Design review of a nanobody against Rotaria maturase K

Target, maturase K from Rotaria (possibly a single domain): MSPNSIIILLIDHFLCTRIQSQQIFREYVAKKDFFNGLKSGEFSIYDRFNRNLLFRLESRYDFLQKAELFAYPQRQIVGSIKNNFVMWLYDSDIQIFDMFYNQWIPGKITRTFPQFLFRYNIQYGNRRLFLEHLPFSFTSEIRDELAPSYVLARIRKRLSSLILPNTYDVQVYTNELPDAIYFLALSALDHNDSILGRSHQNTNGNKQ

Starting nanobody (VHH): EVQLVESGGGLVQAGGSLRLSCVASGIISDDDILAWYRQPPGNERDWVATISDDNIFYADSVKGRFTVSRDNAKNTLYLQMNSLEPEDTATYYCWDISDDIWGQGTLVTVSS

Predicted complex (target, then binder):
């Protein structure tokens, strides 16, 4: 084995360990429901093995778009998001049941055009976070504004989403915040993907 | 526009019972998420219970003593409070979580 092969293996190991230097506390697989013509933006959120349903995001129909997050198996409501449609902007109000405090805590998820095209601001109580899409990737990260070097959560869109309903891997690196924040942030991220026409996959099965 | 009005508060002896009502002046759908909160004198508001269309969830401090029910025909949410304790003394609020609308509250005083 050449000295150059040892150096390449050490560099590859160092790069892998640097990416994984933060402890992963929880992992999820979030699967978007097939669009049925009436409800959109619904997700089933499973454990890392894609076997046990842990959360479900369900949409409500009214003149303001609403969705609610349920924890399983009891179907306890643990979050809500109400979208305030504003052209060229994203603006939503969120409510999260924080099980540590046994309280509902308000927040907001917003994005202002144009300087931060793939960045959302997240307010949760007194915490200020941001969700940012990494360039040239299918990955978005959530970080605290006061400690931006630390990743709170990572959301990766699977490549299968190019031809199948969107599926996301969610990795959570903190135990200090409710995971509901990340699932409601995923709703915001996926909503924008639909608006930009990414979900406008033409059914090429029958051409006339 | 939805308005919420609580009623049924009053003075009761420890061990007694009261039923609170929360009447909505607008349309409440089965999809609305409703909650009971209480604010003890000089303290912050405490979560008591949440009702979604299928399930009701209670704070540990009231579980087994308090029961929430809903009458959609009357646009009314109920809180049945049994085995009342002096620590249950508070102003009780109804909250429409879906629309972020609070009632004005009804005072419950439990004497020892």
């Amino acid at each position: 084995m050449s000295p150059n092969s040892i150096i390449i293996l050490l560099i590859d190991h160092f790069l892998c360990t640097r990416i994984q230097s933060q402890q992963i506390f929880r992992e999820y697989v979030a699967k978007k429901d097939f669009f049925n013509g009436l409800k959109s933006g619904e997700f089933s959120i499973y454990d890392r093995f894609n076997r046990n349903l842990l959360f479900r995001l369900e949409s409500r129909y009214d003149f303001l778009q609403k969705a609610e997050l349920f924890a399983y198996p009891q179907r306890q409501i643990v979050g809500s998001i109400k979208n305030n449609f504003v052209m060229w902007l994203y603006d939503s109000d969120i409510q999260i049941f924080d099980m540590f405090y046994n309280q509902w805590i308000p927040g907001k998820i917003t994005r202002t055009f144009p300087q931060f095209l793939f960045r959302y601001n997240i307010q949760y109580g007194n915490r200020r976070l941001f969700l940012e899409h990494l360039p040239f990737s299918f990955t978005s990260e959530i970080r605290d504004e006061l400690a931006p070097s630390y990743v709170l959560a990572r959301i990766r869109k699977r490549l299968s989403s190019l031809i199948l309903p969107n599926t996301y891997d969610v990795q959570v690196y903190t135990n200090e915040l409710p995971d509901a924040i990340y699932f409601l942030a995923l709703s915001a991220l996926d909503h924008n993907d639909s608006i930009l026409g990414r979900s406008h996959q033409n059914t090429n099965g029958n051409k006339q | 526009e939805v308005q919420l009005v609580e009623s049924g508060g009053g003075l009761v002896q420890a061990g007694g019972s009261l039923r609170l009502s929360c009447v909505a002046s607008g349309i409440i759908s089965d999809d609305d998420i409703l909650a009971w909160y209480r604010q003890p004198p000089g303290n912050e508001r405490d979560w008591v219970a949440t009702i979604s269309d299928d399930n009701i969830f209670y704070a540990d401090s009231v579980k087994g003593r308090f029961t929430v029910s809903r009458d959609n025909a009357k646009n009314t949410l109920y809180l049945q409070m049994n085995s009342l304790e002096p620590e249950d003394t508070a102003t009780y609020y109804c909250w429409d979580i879906s629309d972020d609308i609070w009632g004005q509250g009804t005072l419950v005083t439990v004497s020892s």

The site lay mostly on target strands. In the starting design, binder W95 and I97 of CDR3 rested against target Q95 and W104, while framework residues Y37, R45 and W47 met target F97, Q103 and W104. CDR1 and CDR2 reached target R60, E68 and the stretch from Q74 to I77, and binder D99 formed a salt bridge with target K66.

All structures and binding effects were computed, not measured. Numbering is sequential along each chain and follows no antibody scheme. Each variant was made from, and compared with, the best design so far, called the reference.

1. F57Y added a hydroxyl to a CDR2 ring that lay against target Q74, R75 and Q76. With F57Y applied, predicted binding was greatly reduced. The variant could not be placed reliably on the target, so its contacts were unknown; the longer rigid side chain may have lacked room.

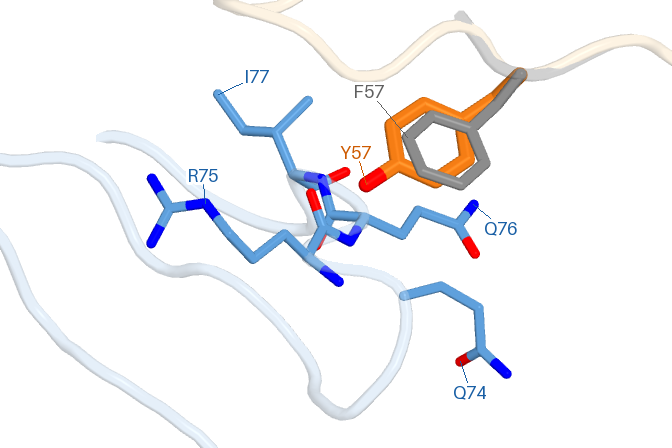
F57Y overlaid on the reference pose near target Q74 to I77, with the old side chain gray, the new one orange and target residues blue. These views use one predicted model apiece and draw its polar contacts as dashes; only those that persist from model to model count as bonds in the text.

2. I33K put a positive charge in CDR1, where isoleucine touched target E68 and I77. In this variant, modelled recognition of the target was far poorer than in the reference. No dependable binding geometry emerged. Although lysine could in principle pair with E68, burying its charge beside I77 was probably costly.

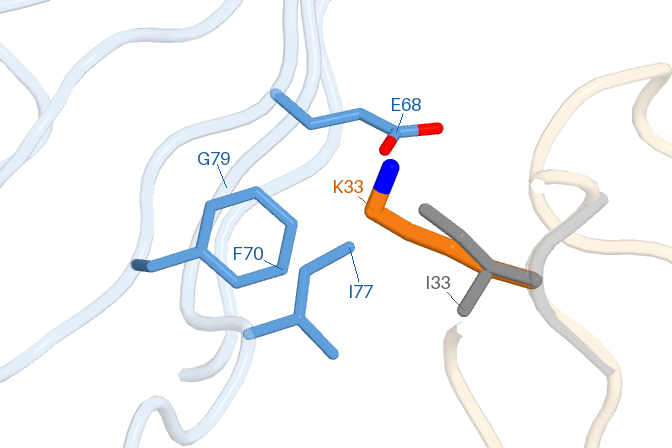
I33K overlaid on the reference pose, with target E68, F70, I77 and G79.

3. N55K replaced a CDR2 asparagine that only grazed target Q74 and R75. Its effect on predicted binding was strongly detrimental, and the arrangement of the complex became uncertain. A longer, positive side chain may have been repelled by target R75.

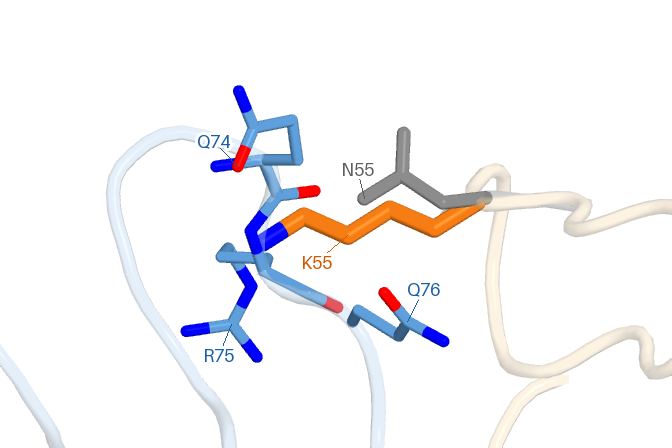
N55K overlaid on the reference pose, beside target Q74, R75 and Q76.

4. D31Q removed the charge from a CDR1 residue resting against target R60. The mutation boosted predicted affinity, and the variant became the reference. Binder Q31 only brushed R60, while binder D99 gained a salt bridge with target K82. The local contact did not explain the gain, which may have come from a small shift across the interface.

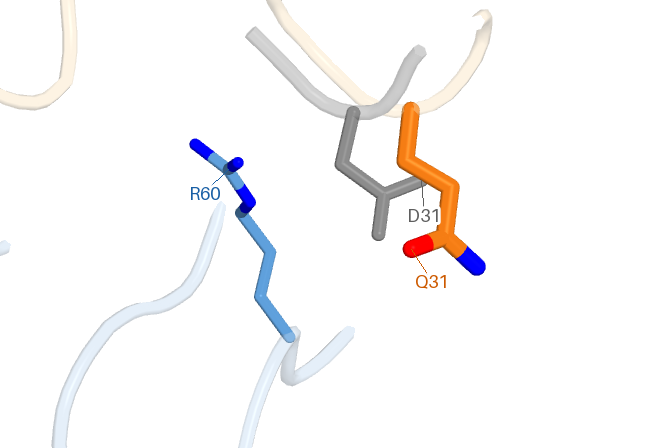
D31Q beside target R60.

5. F57Y was tried on the reference carrying Q31, where the phenylalanine contacted target R75 and Q76. The substitution sharply reduced computed affinity, again leaving no trustworthy placement. The same result on both backgrounds suggested a problem with tyrosine itself at this position.

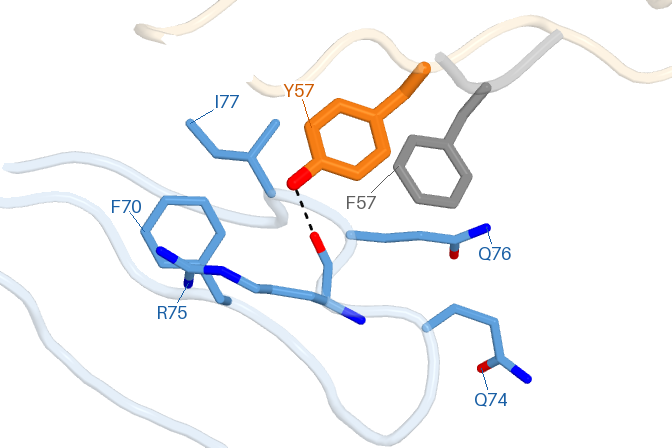
F57Y with target F70 and Q74 to I77.

6. I33T put a smaller, polar side chain in place of the isoleucine touching target E68 and I77. With this swap applied, binding was expected to be much weaker. The model gave no reliable complex. Threonine kept the branched shape but offered less hydrocarbon, which suggested that the position needed nonpolar bulk.

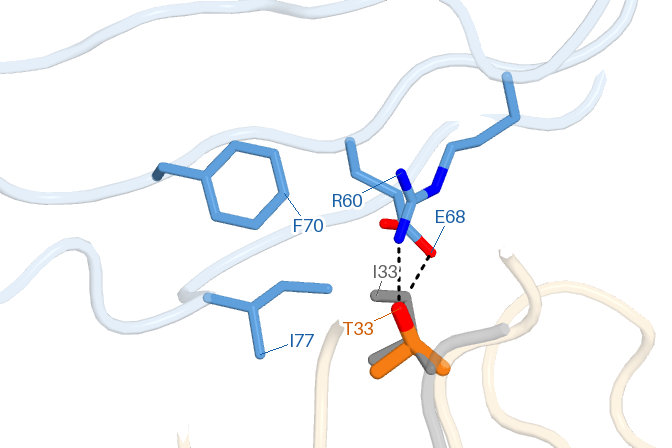
I33T among target R60, E68, F70 and I77.

7. I33L moved the branch point of the same side chain, which lay against target E68 and I77. In the I33L variant, predicted recognition improved over the reference, and the swap was carried forward. Leucine retained only the I77 contact, while binder S52 gave up its contact with target I77 and hydrogen-bonded to target E68. Leucine plausibly preserved the nonpolar fit while letting the acid find a polar partner.

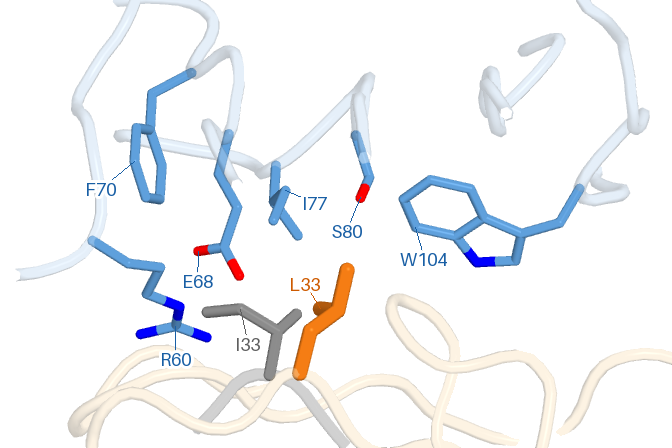
I33L with target E68, F70, I77 and nearby residues.

8. S98Y placed an aromatic ring in CDR3, where serine touched only target K66. The effect on computed binding was favorable, and this variant became the reference. Tyrosine spread across target K66, E68, S80 and K82 and hydrogen-bonded to E68, although binder D99 lost its salt bridge with K66. A ring can lie along lysine's hydrocarbon stem while its hydroxyl reaches an acid, and that combination probably outweighed the loss.

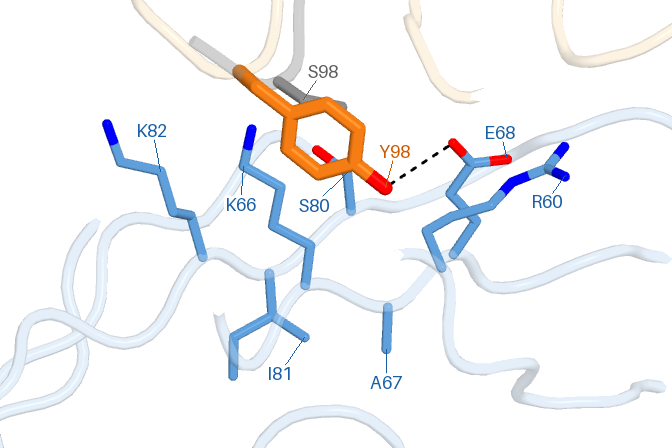
S98Y with target K66, E68, S80, K82 and their neighbors.

9. F57Q exchanged the CDR2 ring lying along target Q74, R75 and Q76 for a flexible amide. The mutation boosted predicted affinity and was kept in the reference. Glutamine settled against target Q76 and I77. Since tyrosine had fared badly, polarity alone was an unlikely explanation; a slimmer side chain able to bend may have suited this largely polar stretch.

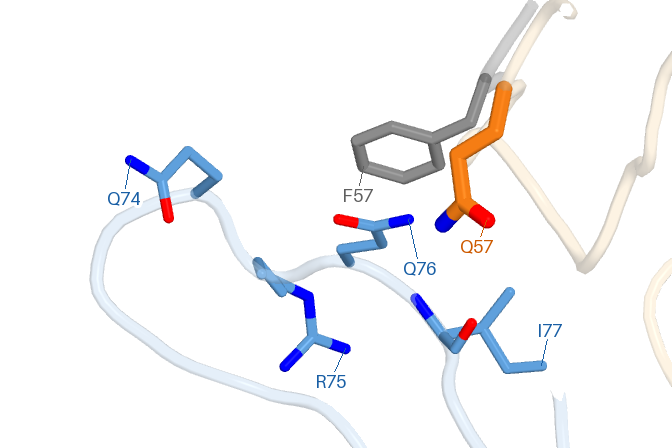
F57Q alongside target Q74, R75, Q76 and I77.

10. I97L reshaped a CDR3 side chain seated against target Q95 and W104. The substitution was about neutral with respect to predicted affinity, and the reference stayed unchanged. Leucine made the same contacts, suggesting that the exact branching mattered little here.

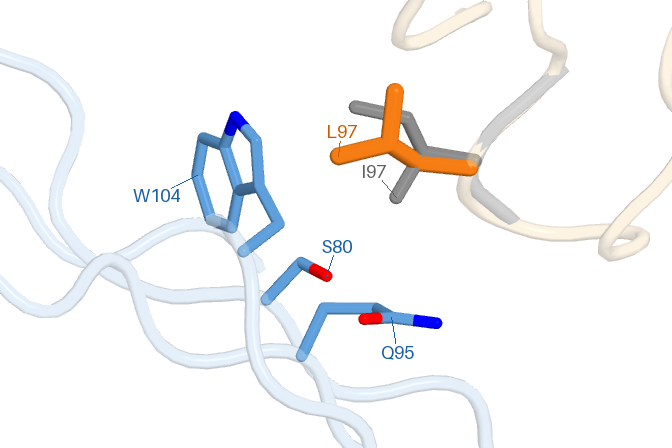
I97L near target S80, Q95 and W104.

11. Y98S restored serine in place of the tyrosine that covered target K66, E68, S80 and K82 and hydrogen-bonded to E68. With Y98S applied, modelled binding was reduced. Serine reached only K66. The salt bridge from binder D99 to target K66 returned, but apparently could not make up for the missing ring and its hydrogen bond.

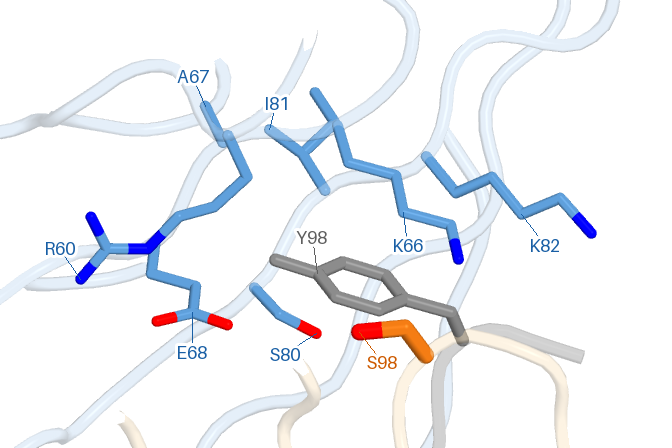
Y98S with target K66 to E68 and S80 to K82.

12. Y98R introduced a positive charge where tyrosine spanned target K66, E68, S80 and K82. In this variant, predicted recognition was far poorer than in the reference. Arginine touched K66 and formed a salt bridge with E68, but its charge sat close to target R60 and K66. Repulsion in this mostly basic patch likely outweighed the new pairing.

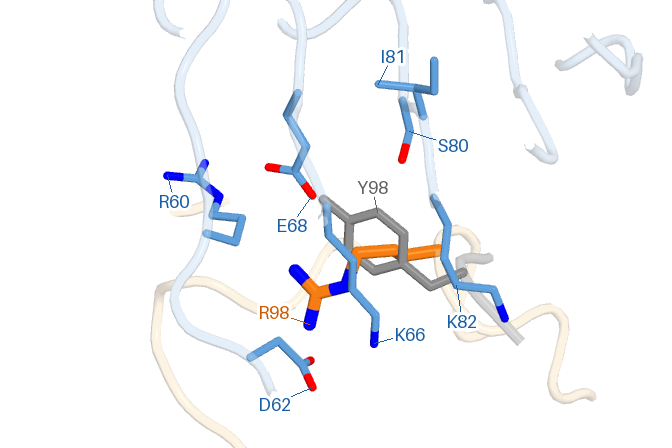
Y98R amid target R60, K66, E68, K82 and adjacent residues.

13. T50I removed the hydroxyl of a CDR2 threonine that both touched and hydrogen-bonded to target W104. The effect on predicted binding was severely detrimental. Isoleucine made only glancing contact with target I77 and W104. Binder Y37 lost its hydrogen bonds to target Q103 and the W104 backbone, and the backbone of binder R45 lost its bond to Q103. New links formed from binder D32 to target K66, binder Y37 to target W104 and binder Q57 to the target R75 backbone, but seemingly did not offset the disturbed network.

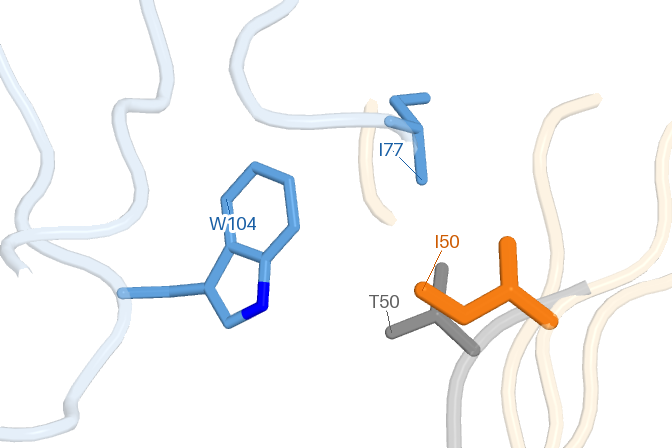
T50I beside target I77 and W104.

14. D53Q neutralized a CDR2 residue that had no consistent contact with the target. The mutation left computed affinity about the same and was not adopted. Glutamine skimmed target R60, binder D54 gained a salt bridge with target R75, and binder S52 lost its hydrogen bond to target E68. These changes may have cancelled out.

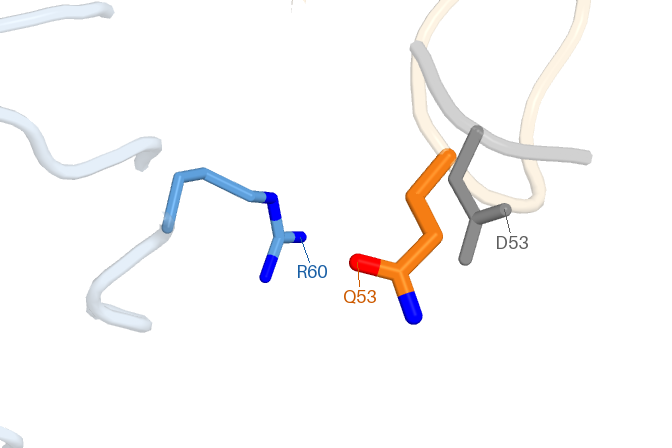
D53Q near target R60.

15. Y98D put a short acid in place of the ring lying over target K66, E68, S80 and K82. The substitution reduced predicted affinity. Aspartate touched K66 and formed a salt bridge with it, while hydrogen bonds appeared from the binder Q31 backbone to target K66 and from binder D32 to target Y61. The charge suited the patch, but the side chain was probably too short to replace tyrosine's coverage.

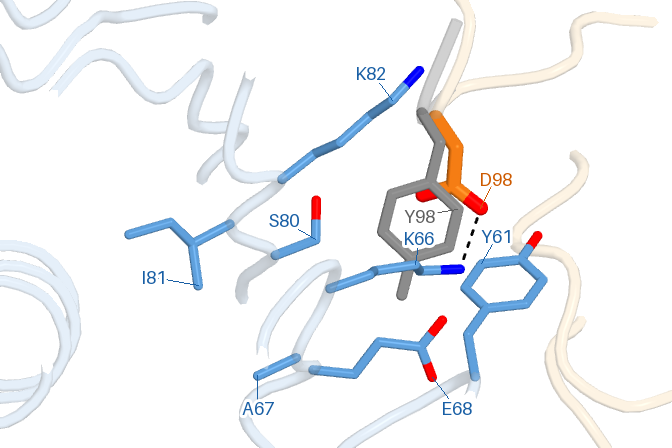
Y98D with target Y61, K66, E68, S80 and K82.

16. I97M introduced an unbranched side chain where isoleucine met target Q95 and W104. With I97M applied, predicted binding was roughly maintained, and the reference kept isoleucine. Methionine held the same contacts, and binder W47 gained one with target W104. The position appeared tolerant of nonpolar residues of similar size.

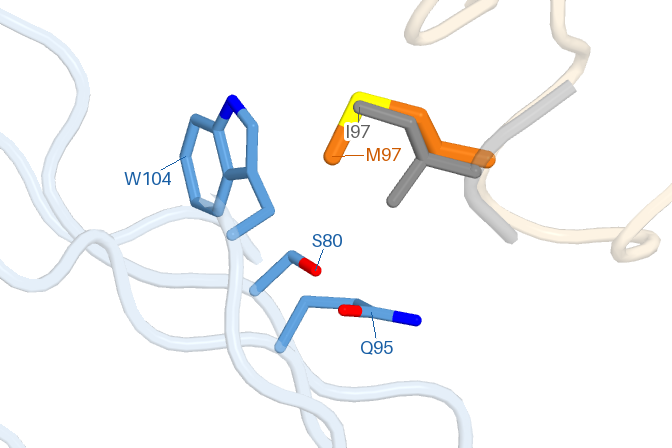
I97M near target S80, Q95 and W104.

17. Y98I substituted a branched hydrocarbon for the tyrosine that contacted target K66, E68, S80 and K82. In this variant, modelled recognition was far poorer than in the reference. Isoleucine touched the same residues but made no hydrogen bond to E68. Binder L33 gained contact with target W104, binder S52 with target I77, and binder D99 regained its salt bridge with target K66. Serine and aspartate had also lacked the hydrogen bond at less cost, so isoleucine may additionally have shielded E68 from water without offering it a partner.

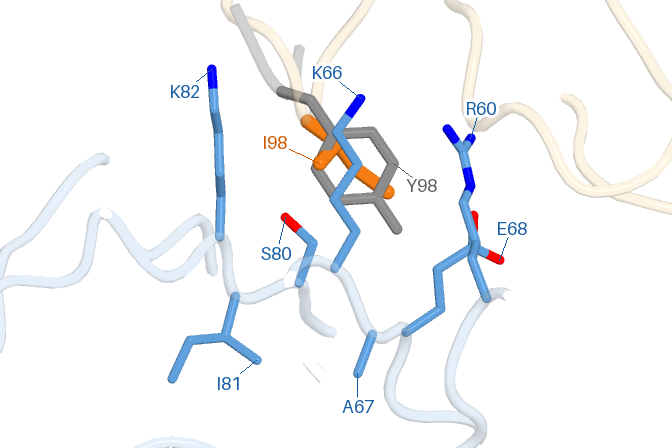
Y98I with target K66, E68, S80, K82 and surrounding residues.

The best design was variant 9, which carried D31Q, I33L, F57Q and S98Y. Its predicted binding was far better than that of the starting nanobody, and its interface was modelled with confidence.

Final sequence: EVQLVESGGGLVQAGGSLRLSCVASGIISDQDLLAWYRQPPGNERDWVATISDDNIQYADSVKGRFTVSRDNAKNTLYLQMNSLEPEDTATYYCWDIYDDIWGQGTLVTVSS

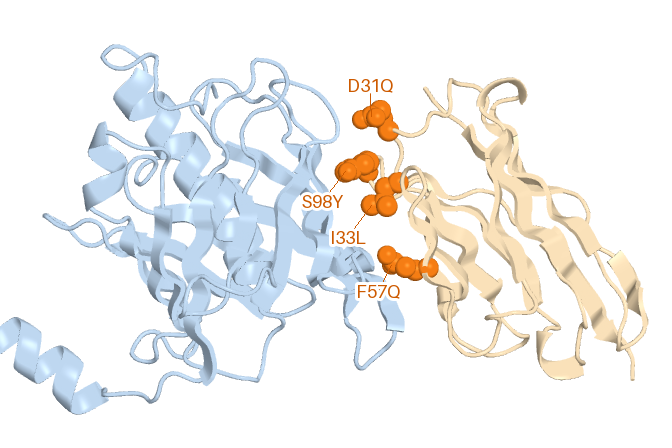
The whole final complex, with the target pale blue, the binder pale orange and the side chains that differ from the start as orange spheres.

Around target Q103 and W104, the predictions favored keeping the hydrogen bonds made by binder Y37, T50 and the R45 backbone, with small, polar threonine preferred to isoleucine at position 50. Binder W47 and W95 supplied aromatic contacts nearby, although neither was varied. Binder position 97 accepted isoleucine, leucine or methionine against target Q95 and W104.

Across the rest of the site, the predictions favored a nonpolar side chain at binder position 33, with leucine the best tried against target I77, and flexible glutamine at binder position 57. At binder position 98 they favored tyrosine, which both covered the patch between target K66 and K82 and hydrogen-bonded to target E68. Glutamine was also preferred to aspartate at binder position 31, for less clear reasons. The binder choices to avoid were positive charge at 33, 55 or 98, threonine at 33, tyrosine at 57, and a short or purely aliphatic side chain at 98.